# Mutations in a minibinder against a Pseudomonas SnoaL-like protein

The starting design is a 75-residue minibinder that lays its second and third helices across the strands and adjoining loops of a SnoaL-like domain-containing protein from Pseudomonas. All structures and effects on binding described here are computed predictions, not laboratory measurements.

Target sequence: MRRQWQQYTQGPAPPQGRPLMKKLHPNVETLRAIYKDLARIAEFADHDIVLHKADRGAWGGLSMVIGRRSVQNHELDLIEHTRQTLYMDVHEIVADDHFGSVMGYMRATCERKKIAMPFCGLWRFRDGKIVEHWENVYDIRAFGSFMMGDEALMSRWLCD

Starting design: METFREELKERFYELFDDDEPKPDFDQFDPYVEQMKSIFLDGRNNQPEFTEEELDHIIDRFARLFVKFYRALRRQ

Folding the sequences together gives this model.
């Protein structure tokens, strides 16, 4: 059943101000910017940012990357590993003054195959600066194989 | 830490309508296992999360998972 009104539509002038329905929290905008180009993390990072690597050190390295420059280099290494085909296909961002969460797919082309690895990130903010970030991926073993170039373990995430 | 998964699962299901199809939450377990390391490390080696912060984080992930699931179903 449709709403029925008798109607006289002598509308007022257009709204004087825009509704704020599209205004996003500044930290959401920061995360959108970073996931469009991961190298931009340094623009928003606190000097002493801590990044927790997806493998958490399971492959023999340190579990964390510390410092604005080191964290930027961490992201640049991923971009270079994918030969600049990396696309962080973000589906959802939820953030406030203190924390942000992001979910989507890490997409890239490796040789002649496309990959899509689901990811989920947690971000801690202080005064609009990123102070801590935790990387999470859906399949840590397959991600490790992608980083080392072992395509056999990557097969479940290949899209062809 | 067992309560983290159950609390997240409870929050996740609370965001669905009674007649809405609900996914099996277990599909998110790979994320949950990695998230557990976030809280264990924070409690042992990092500035502690307050109870309010933990509640915020659980809410952020519950809402994120619901939105992600709904977006997948629209394809």
């Amino acid at each position: 059943m449709r709403r029925q009104w008798q109607q006289y539509t002598q509308g007022p002038a257009p709204p004087q101000g825009r509704p704020l329905m599209k205004k996003l929290h500044p930290n959401v905008e920061t995360l959108r910017a970073i996931y469009k180009d991961l190298a931009r993390i340094a623009e928003f990072a606190d000097h002493d940012i801590v990044l927790h690597k997806a493998d958490r050190g399971a492959w023999g390295g340190l579990s964390m990357v510390i410092g604005r420059r080191s964290v930027q280099n961490h992201e640049l290494d991923l971009i270079e590993h994918t030969r600049q085909t990396l696309y962080m296909d973000v589906h959802e961002i939820v953030a406030d003054d203190h924390f942000g969460s992001v979910m989507g797919y890490m997409r890239a082309t490796c040789e002649r195959k496309k990959i899509a690895m689901p990811f989920c990130g947690l971000w801690r903010f202080r005064d609009g600066k990123i102070v801590e970030h935790w990387e999470n991926v859906y399949d840590i073993r397959a991600f490790g194989s992608f980083m080392m170039g072992d395509e056999a373990l990557m097969s479940r995430w290949l899209c062809d | 830490m067992e309560t983290f998964r159950e609390e997240l699962k409870e929050r996740f299901y609370e965001l669905f309508d009674d007649d809405e199809p609900k996914p099996d939450f277990d599909q998110f377990d790979p994320y949950v296992e990695q998230m557990k390391s976030i809280f264990l490390d924070g409690r042992n080696n990092q500035p502690e999360f307050t109870e309010e912060e933990l509640d915020h984080i659980i809410d952020r992930f519950a809402r994120l998972f619901v939105k992600f699931y709904r977006a997948l179903r629209r394809q």

On binder helix 2, Y31 rests against target C120 and Y138, Q34 hydrogen bonds to the target backbone, and I38 meets target L122 and W134. In the following loop, F49 touches target F99, R124 and W134. Helix 3 forms a salt bridge from E53 to target R124 and runs past target F99, V94, M103 and E92. This design is the first baseline.

## Trial 1: F65->L

When F65->L is modeled, the stability of the complex is essentially unaffected. Neither side chain at this helix 3 position keeps a steady hold on the target. The pose shifts, trading some contacts for others, and the mutation is not kept.

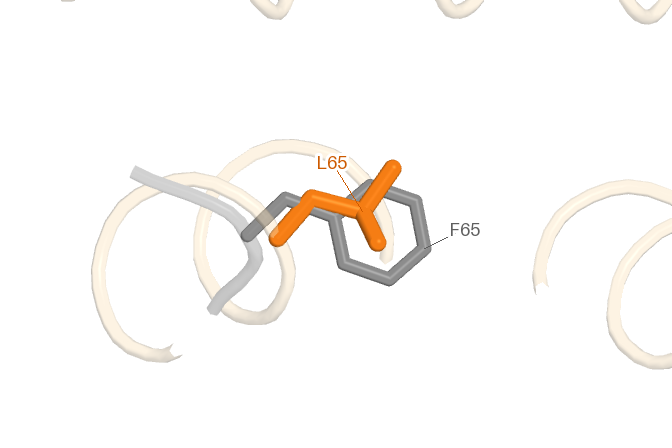
F65->L, with the old binder laid onto the new pose, the old side chain gray and the new one orange; target residues, blue in close-ups, are too distant to be drawn. These views use one predicted model apiece and draw its polar contacts as dashes; the text follows the consensus of the predictions, so the two can differ.

## Trial 2: F49->Y

Against the target, F49->Y makes for a worse predicted binder. The original loop phenylalanine lies against target F99, R124 and W134. An added hydroxyl may be hard to accommodate there, but the variant cannot be placed reliably, so its contacts are unknown. F49 stays.

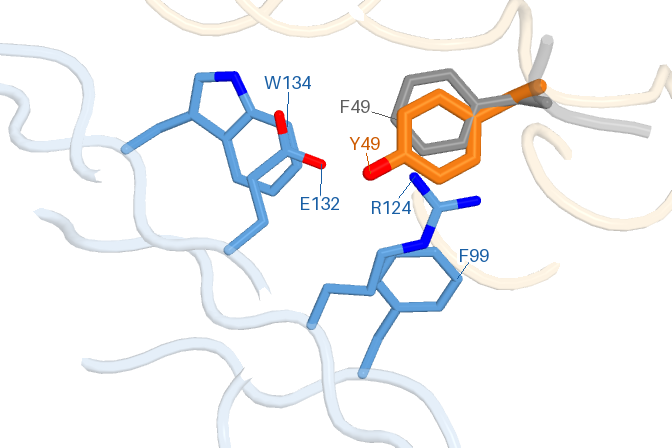
F49->Y laid onto the earlier pose, with target F99, R124, E132 and W134.

## Trial 3: I57->K

Versus the baseline, the I57->K variant is predicted to be the weaker binder. I57 on helix 3 touches target F99, whereas the lysine variant has no dependable pose. A charge is probably unwelcome beside that nonpolar ring, and I57 is retained.

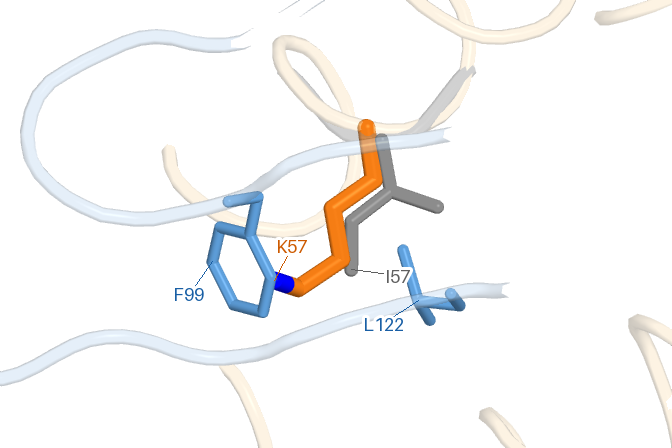
I57->K laid onto the earlier pose, with target F99 and L122.

## Trial 4: F49->L

The prediction for F49->L places it below the baseline. Again the variant's placement is uncertain. Leucine remains hydrophobic but may lack the broad, flat surface that phenylalanine offers target F99, R124 and W134. The baseline is unchanged.

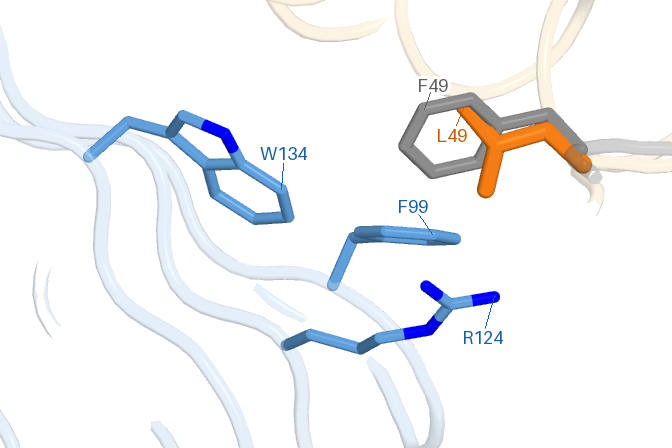
F49->L laid onto the earlier pose, with target F99, R124 and W134.

## Trial 5: R60->I + A71->L

When R60->I + A71->L is modeled, the complex is greatly stabilized. On helix 3, R60 touches only target V94, while I60 also reaches A95, F99 and G100. L71 meets target H91, where alanine has no lasting contact. The pose shifts, bringing binder Y31, H56 and R63 against target P118, H98 and V94, respectively.

Better nonpolar coverage of the strands is a plausible cause, although neither mutation is tested alone. Both enter the baseline.

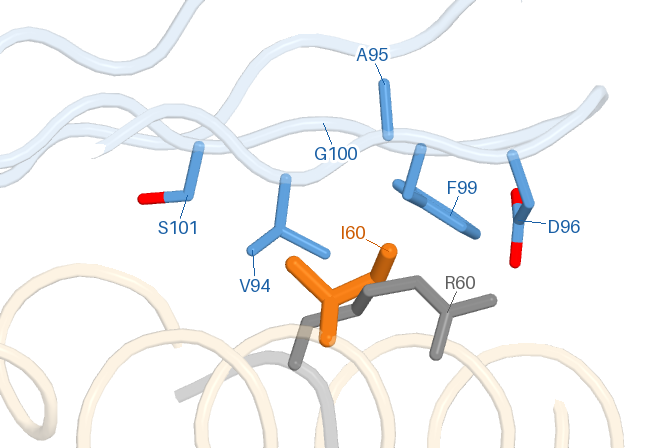
R60->I with target V94, A95, D96, F99, G100 and S101.

## Trial 6: F49->M + R63->L

F49->M + R63->L makes for a far worse binder in the prediction. The binder adopts a different pose, with M49 touching target H98 instead of F99, R124 and W134. On helix 3, L63 loses the arginine's contact with target V94. Removal of the F49 ring is the likelier cause, given trials 2 and 4, but the effects are not separated. Neither mutation is kept.

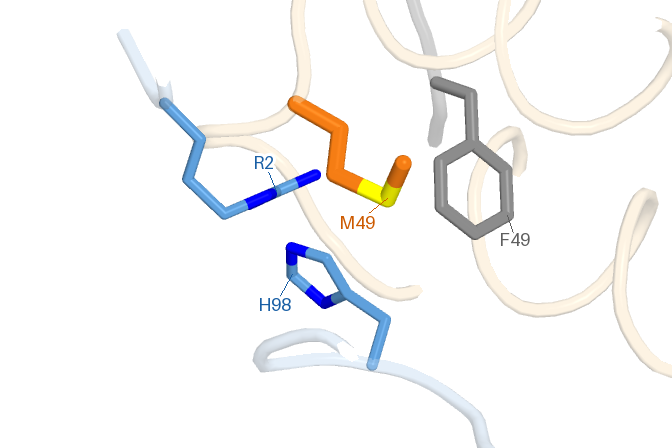
F49->M with target R2 and H98, the old binder laid onto the new pose.

## Trial 7: G42->I

Versus the baseline, the G42->I variant is predicted to be much the stronger binder. Glycine at this helix 2 position makes no steady contact, whereas isoleucine lies against target W134. Covering the indole and replacing a flexible helical residue may both help.

As the pose shifts, binder Y31 and Q34 gain hydrogen bonds to the backbone of target G104 and C120, respectively. Some contacts lapse, including that of binder L71 with target H91. I42 is carried forward.

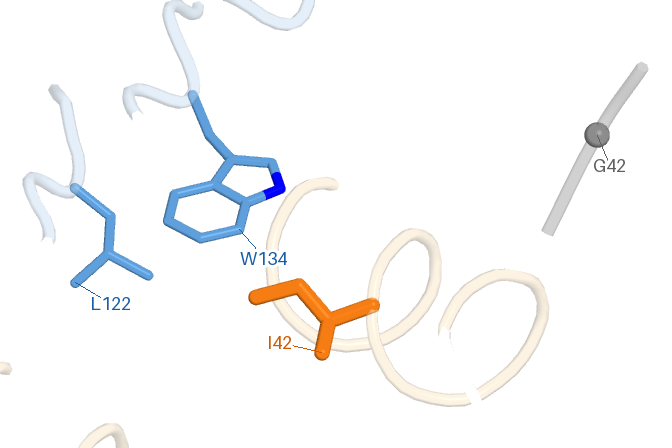
G42->I with target L122 and W134, the old binder laid onto the new pose.

## Trial 8: I57->V

Modeling places I57->V about level with the baseline. I57 now touches both target F99 and L122, and the shorter valine preserves both contacts, which probably explains the tolerance. I57 stays.

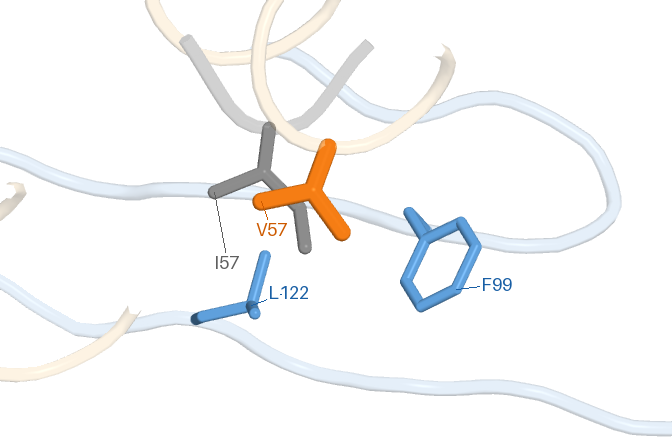
I57->V with target F99 and L122.

## Trial 9: I57->V + I60->S

When I57->V + I60->S is modeled, the complex is about as stable as before. V57 again touches target F99 and L122. S60 exchanges the isoleucine's packing against target F99, G100 and S101 for hydrogen bonding to S101, which may offset the lost nonpolar surface. Neither mutation is adopted.

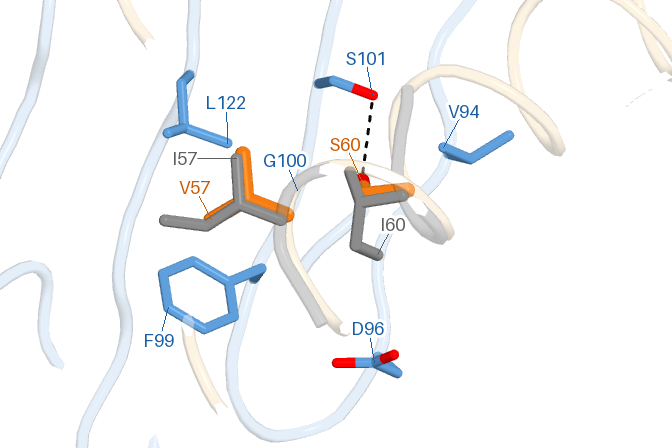
I57->V + I60->S with target V94, D96, F99, G100, S101 and L122.

## Trial 10: E2->K + F65->L + L71->A

Against the target, E2->K + F65->L + L71->A makes for a better predicted binder. Position 2, in the binder's opening loop, has no steady contact either way. L65 touches target M103 as F65 does, and A71 only grazes target E92, against which L71 rests. Elsewhere, binder Y31 gains a hydrogen bond to target H91, binder M35 meets target C120, and binder Q34 rearranges its hydrogen bonds.

The contacts at the mutated sites do not explain the gain, and no single mutation can be credited. All three join the baseline.

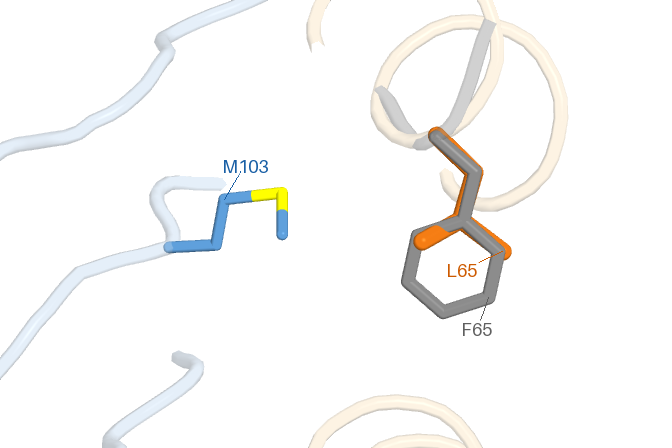
F65->L with target M103.

## Trial 11: F68->L

Versus the baseline, the F68->L variant is expected to be an equally good binder. On helix 3, leucine keeps the ring's contacts with target E92 and M103 but not H91. Binder Y31 also loses its bond to target H91, suggesting that these H91 contacts are dispensable. F68 remains.

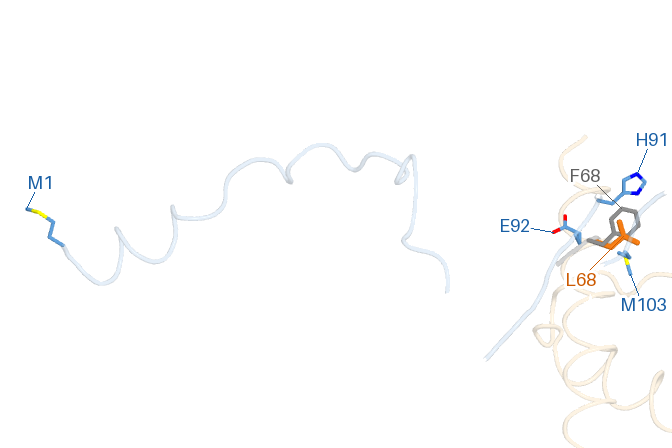
F68->L with target M1, H91, E92 and M103.

## Trial 12: Y31->F

The prediction puts Y31->F on a par with the baseline. Removing the hydroxyl costs hydrogen bonds to target H91 and the G104 backbone. The ring still lies against target M103, G104, P118 and F119 and adds Y105, so packing appears sufficient here. Y31 is retained.

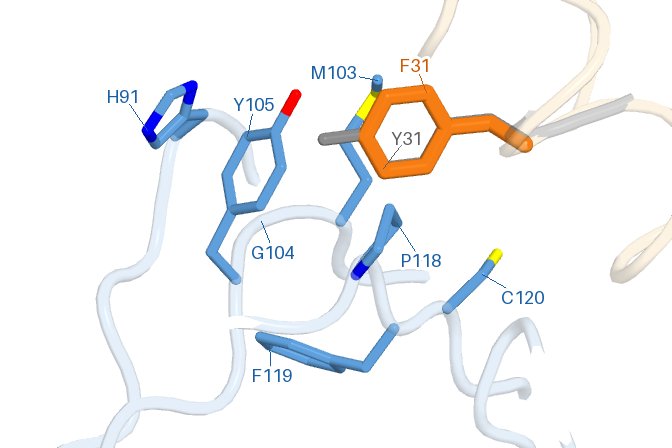
Y31->F with target H91, M103, G104, Y105, P118, F119 and C120.

## Trial 13: Y31->V

When Y31->V is modeled, the stability of the complex hardly changes. Valine touches only target M103 and C120, giving up the tyrosine's hydrogen bonds and wider reach. The contacts do not explain why this costs so little. The baseline stands.

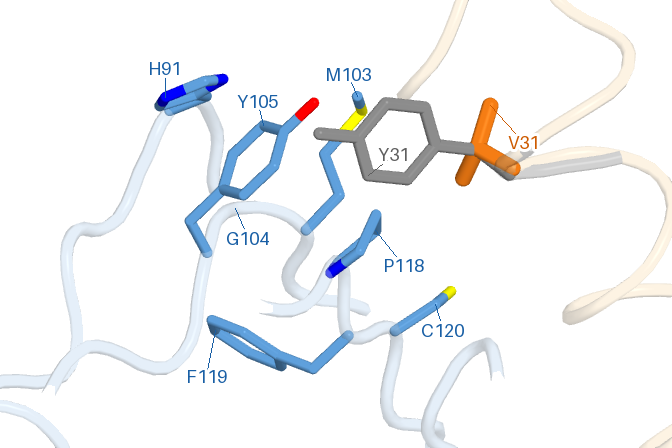
Y31->V with target H91, M103, G104, Y105, P118, F119 and C120.

## Trial 14: Q46->Y

Q46->Y makes for essentially unchanged predicted binding. In the binder's loop, glutamine hydrogen bonds to target E132 and W134. Tyrosine instead bonds to target H52 and lies against target H52 and M64, apparently an even exchange. It is not carried forward.

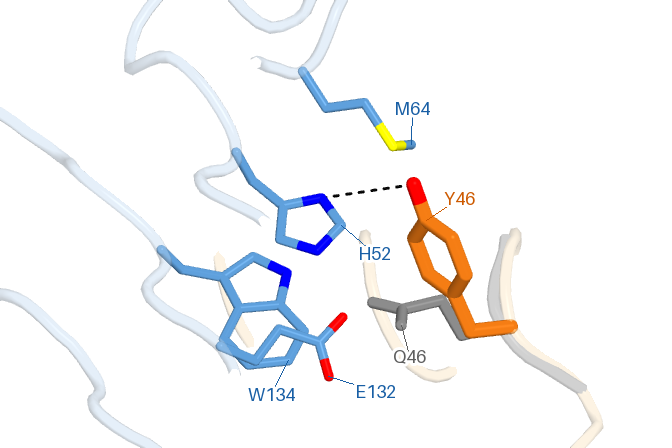
Q46->Y with target H52, M64, E132 and W134.

## Trial 15: I57->M

Versus the baseline, the I57->M variant is predicted to bind about equally well. Methionine keeps the contact with target L122 but loses F99. Together with the valine and lysine results, this suggests that nonpolar character matters more here than exact shape. I57 stays.

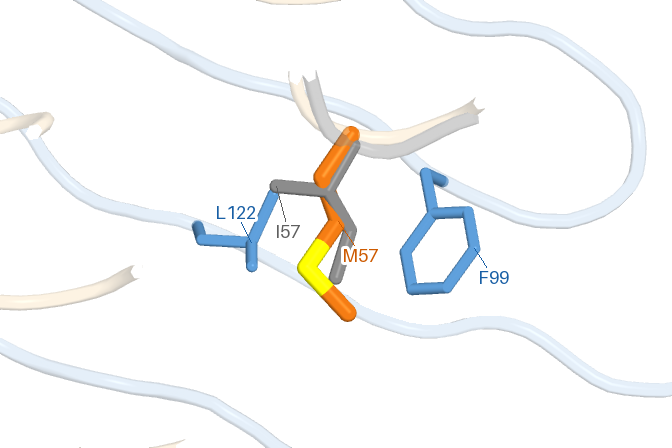
I57->M with target F99 and L122.

## Trial 16: Q46->S + H56->R + Q75->R

Modeling places Q46->S + H56->R + Q75->R roughly level with the baseline. S46 loses the hydrogen bonds to target E132 and W134. On helix 3, binder R56 lies against target H98 and F99 as the histidine does, but hydrogen bonds to H98 instead of D96. The binder's terminal position 75 makes no steady contact in either form. The effects may be small or may cancel, and none of the mutations is kept.

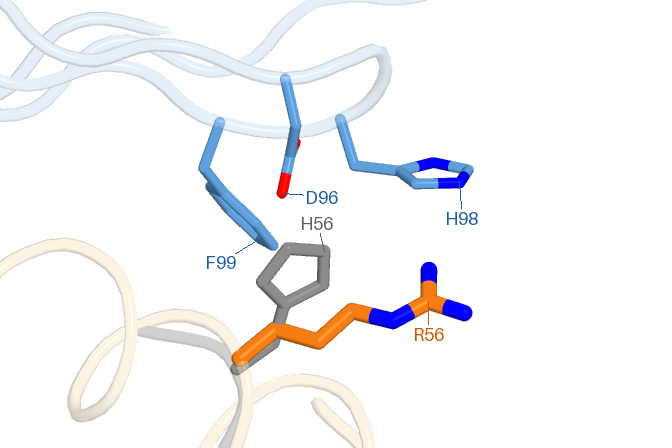
H56->R with target D96, H98 and F99.

## Trial 17: Q46->R + F68->Y

When Q46->R + F68->Y is modeled, stability is largely unaffected. R46 replaces the glutamine's hydrogen bonds with a salt bridge to target E132, but nearby target R124 shares its charge and may offset the attraction. Y68 preserves the contacts with target H91, E92 and M103. The pair is not adopted.

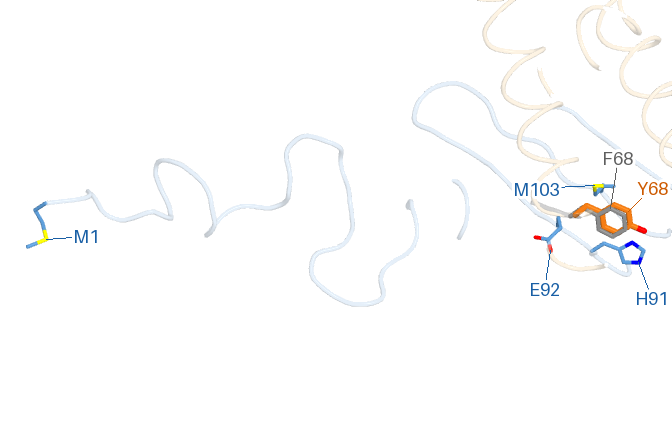
F68->Y with target M1, H91, E92 and M103.

## Final design: E2->K + G42->I + R60->I + F65->L

The trial 10 design is the best overall and is predicted to bind far better than the start. Position 71 has returned to its original alanine.

Final sequence: MKTFREELKERFYELFDDDEPKPDFDQFDPYVEQMKSIFLDIRNNQPEFTEEELDHIIDIFARLLVKFYRALRRQ

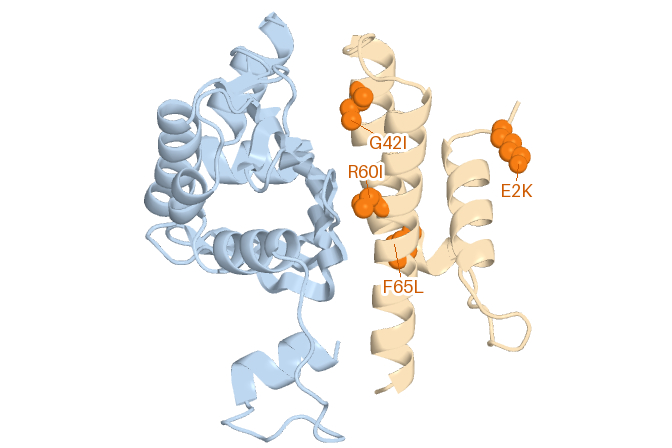
The final complex, with the target pale blue, the binder pale orange and the side chains that differ from the start as orange spheres.

## What the target wants from a binder

The predictions favor nonpolar coverage of target F99, L122 and W134. On the binder, this means phenylalanine at 49, isoleucine rather than glycine at 42, and a hydrophobic residue at 57, where isoleucine, valine and methionine all serve. Binder I38 and F61 adjoin this patch, L64 lies across the strands, and Q34 hydrogen bonds to the target backbone. Salt bridges join binder D41, E53, R63 and K67 to target R56, R124, D96 and E92, respectively. None of these supporting positions is varied alone.

Other binder positions are more permissive. Position 60 accepts isoleucine for packing or serine for hydrogen bonding, 31 and 68 accept aromatic or smaller aliphatic side chains, and 46 tolerates varied polar ones. The predictions argue against lysine at 57 and against replacing F49, even with a close relative such as tyrosine or leucine.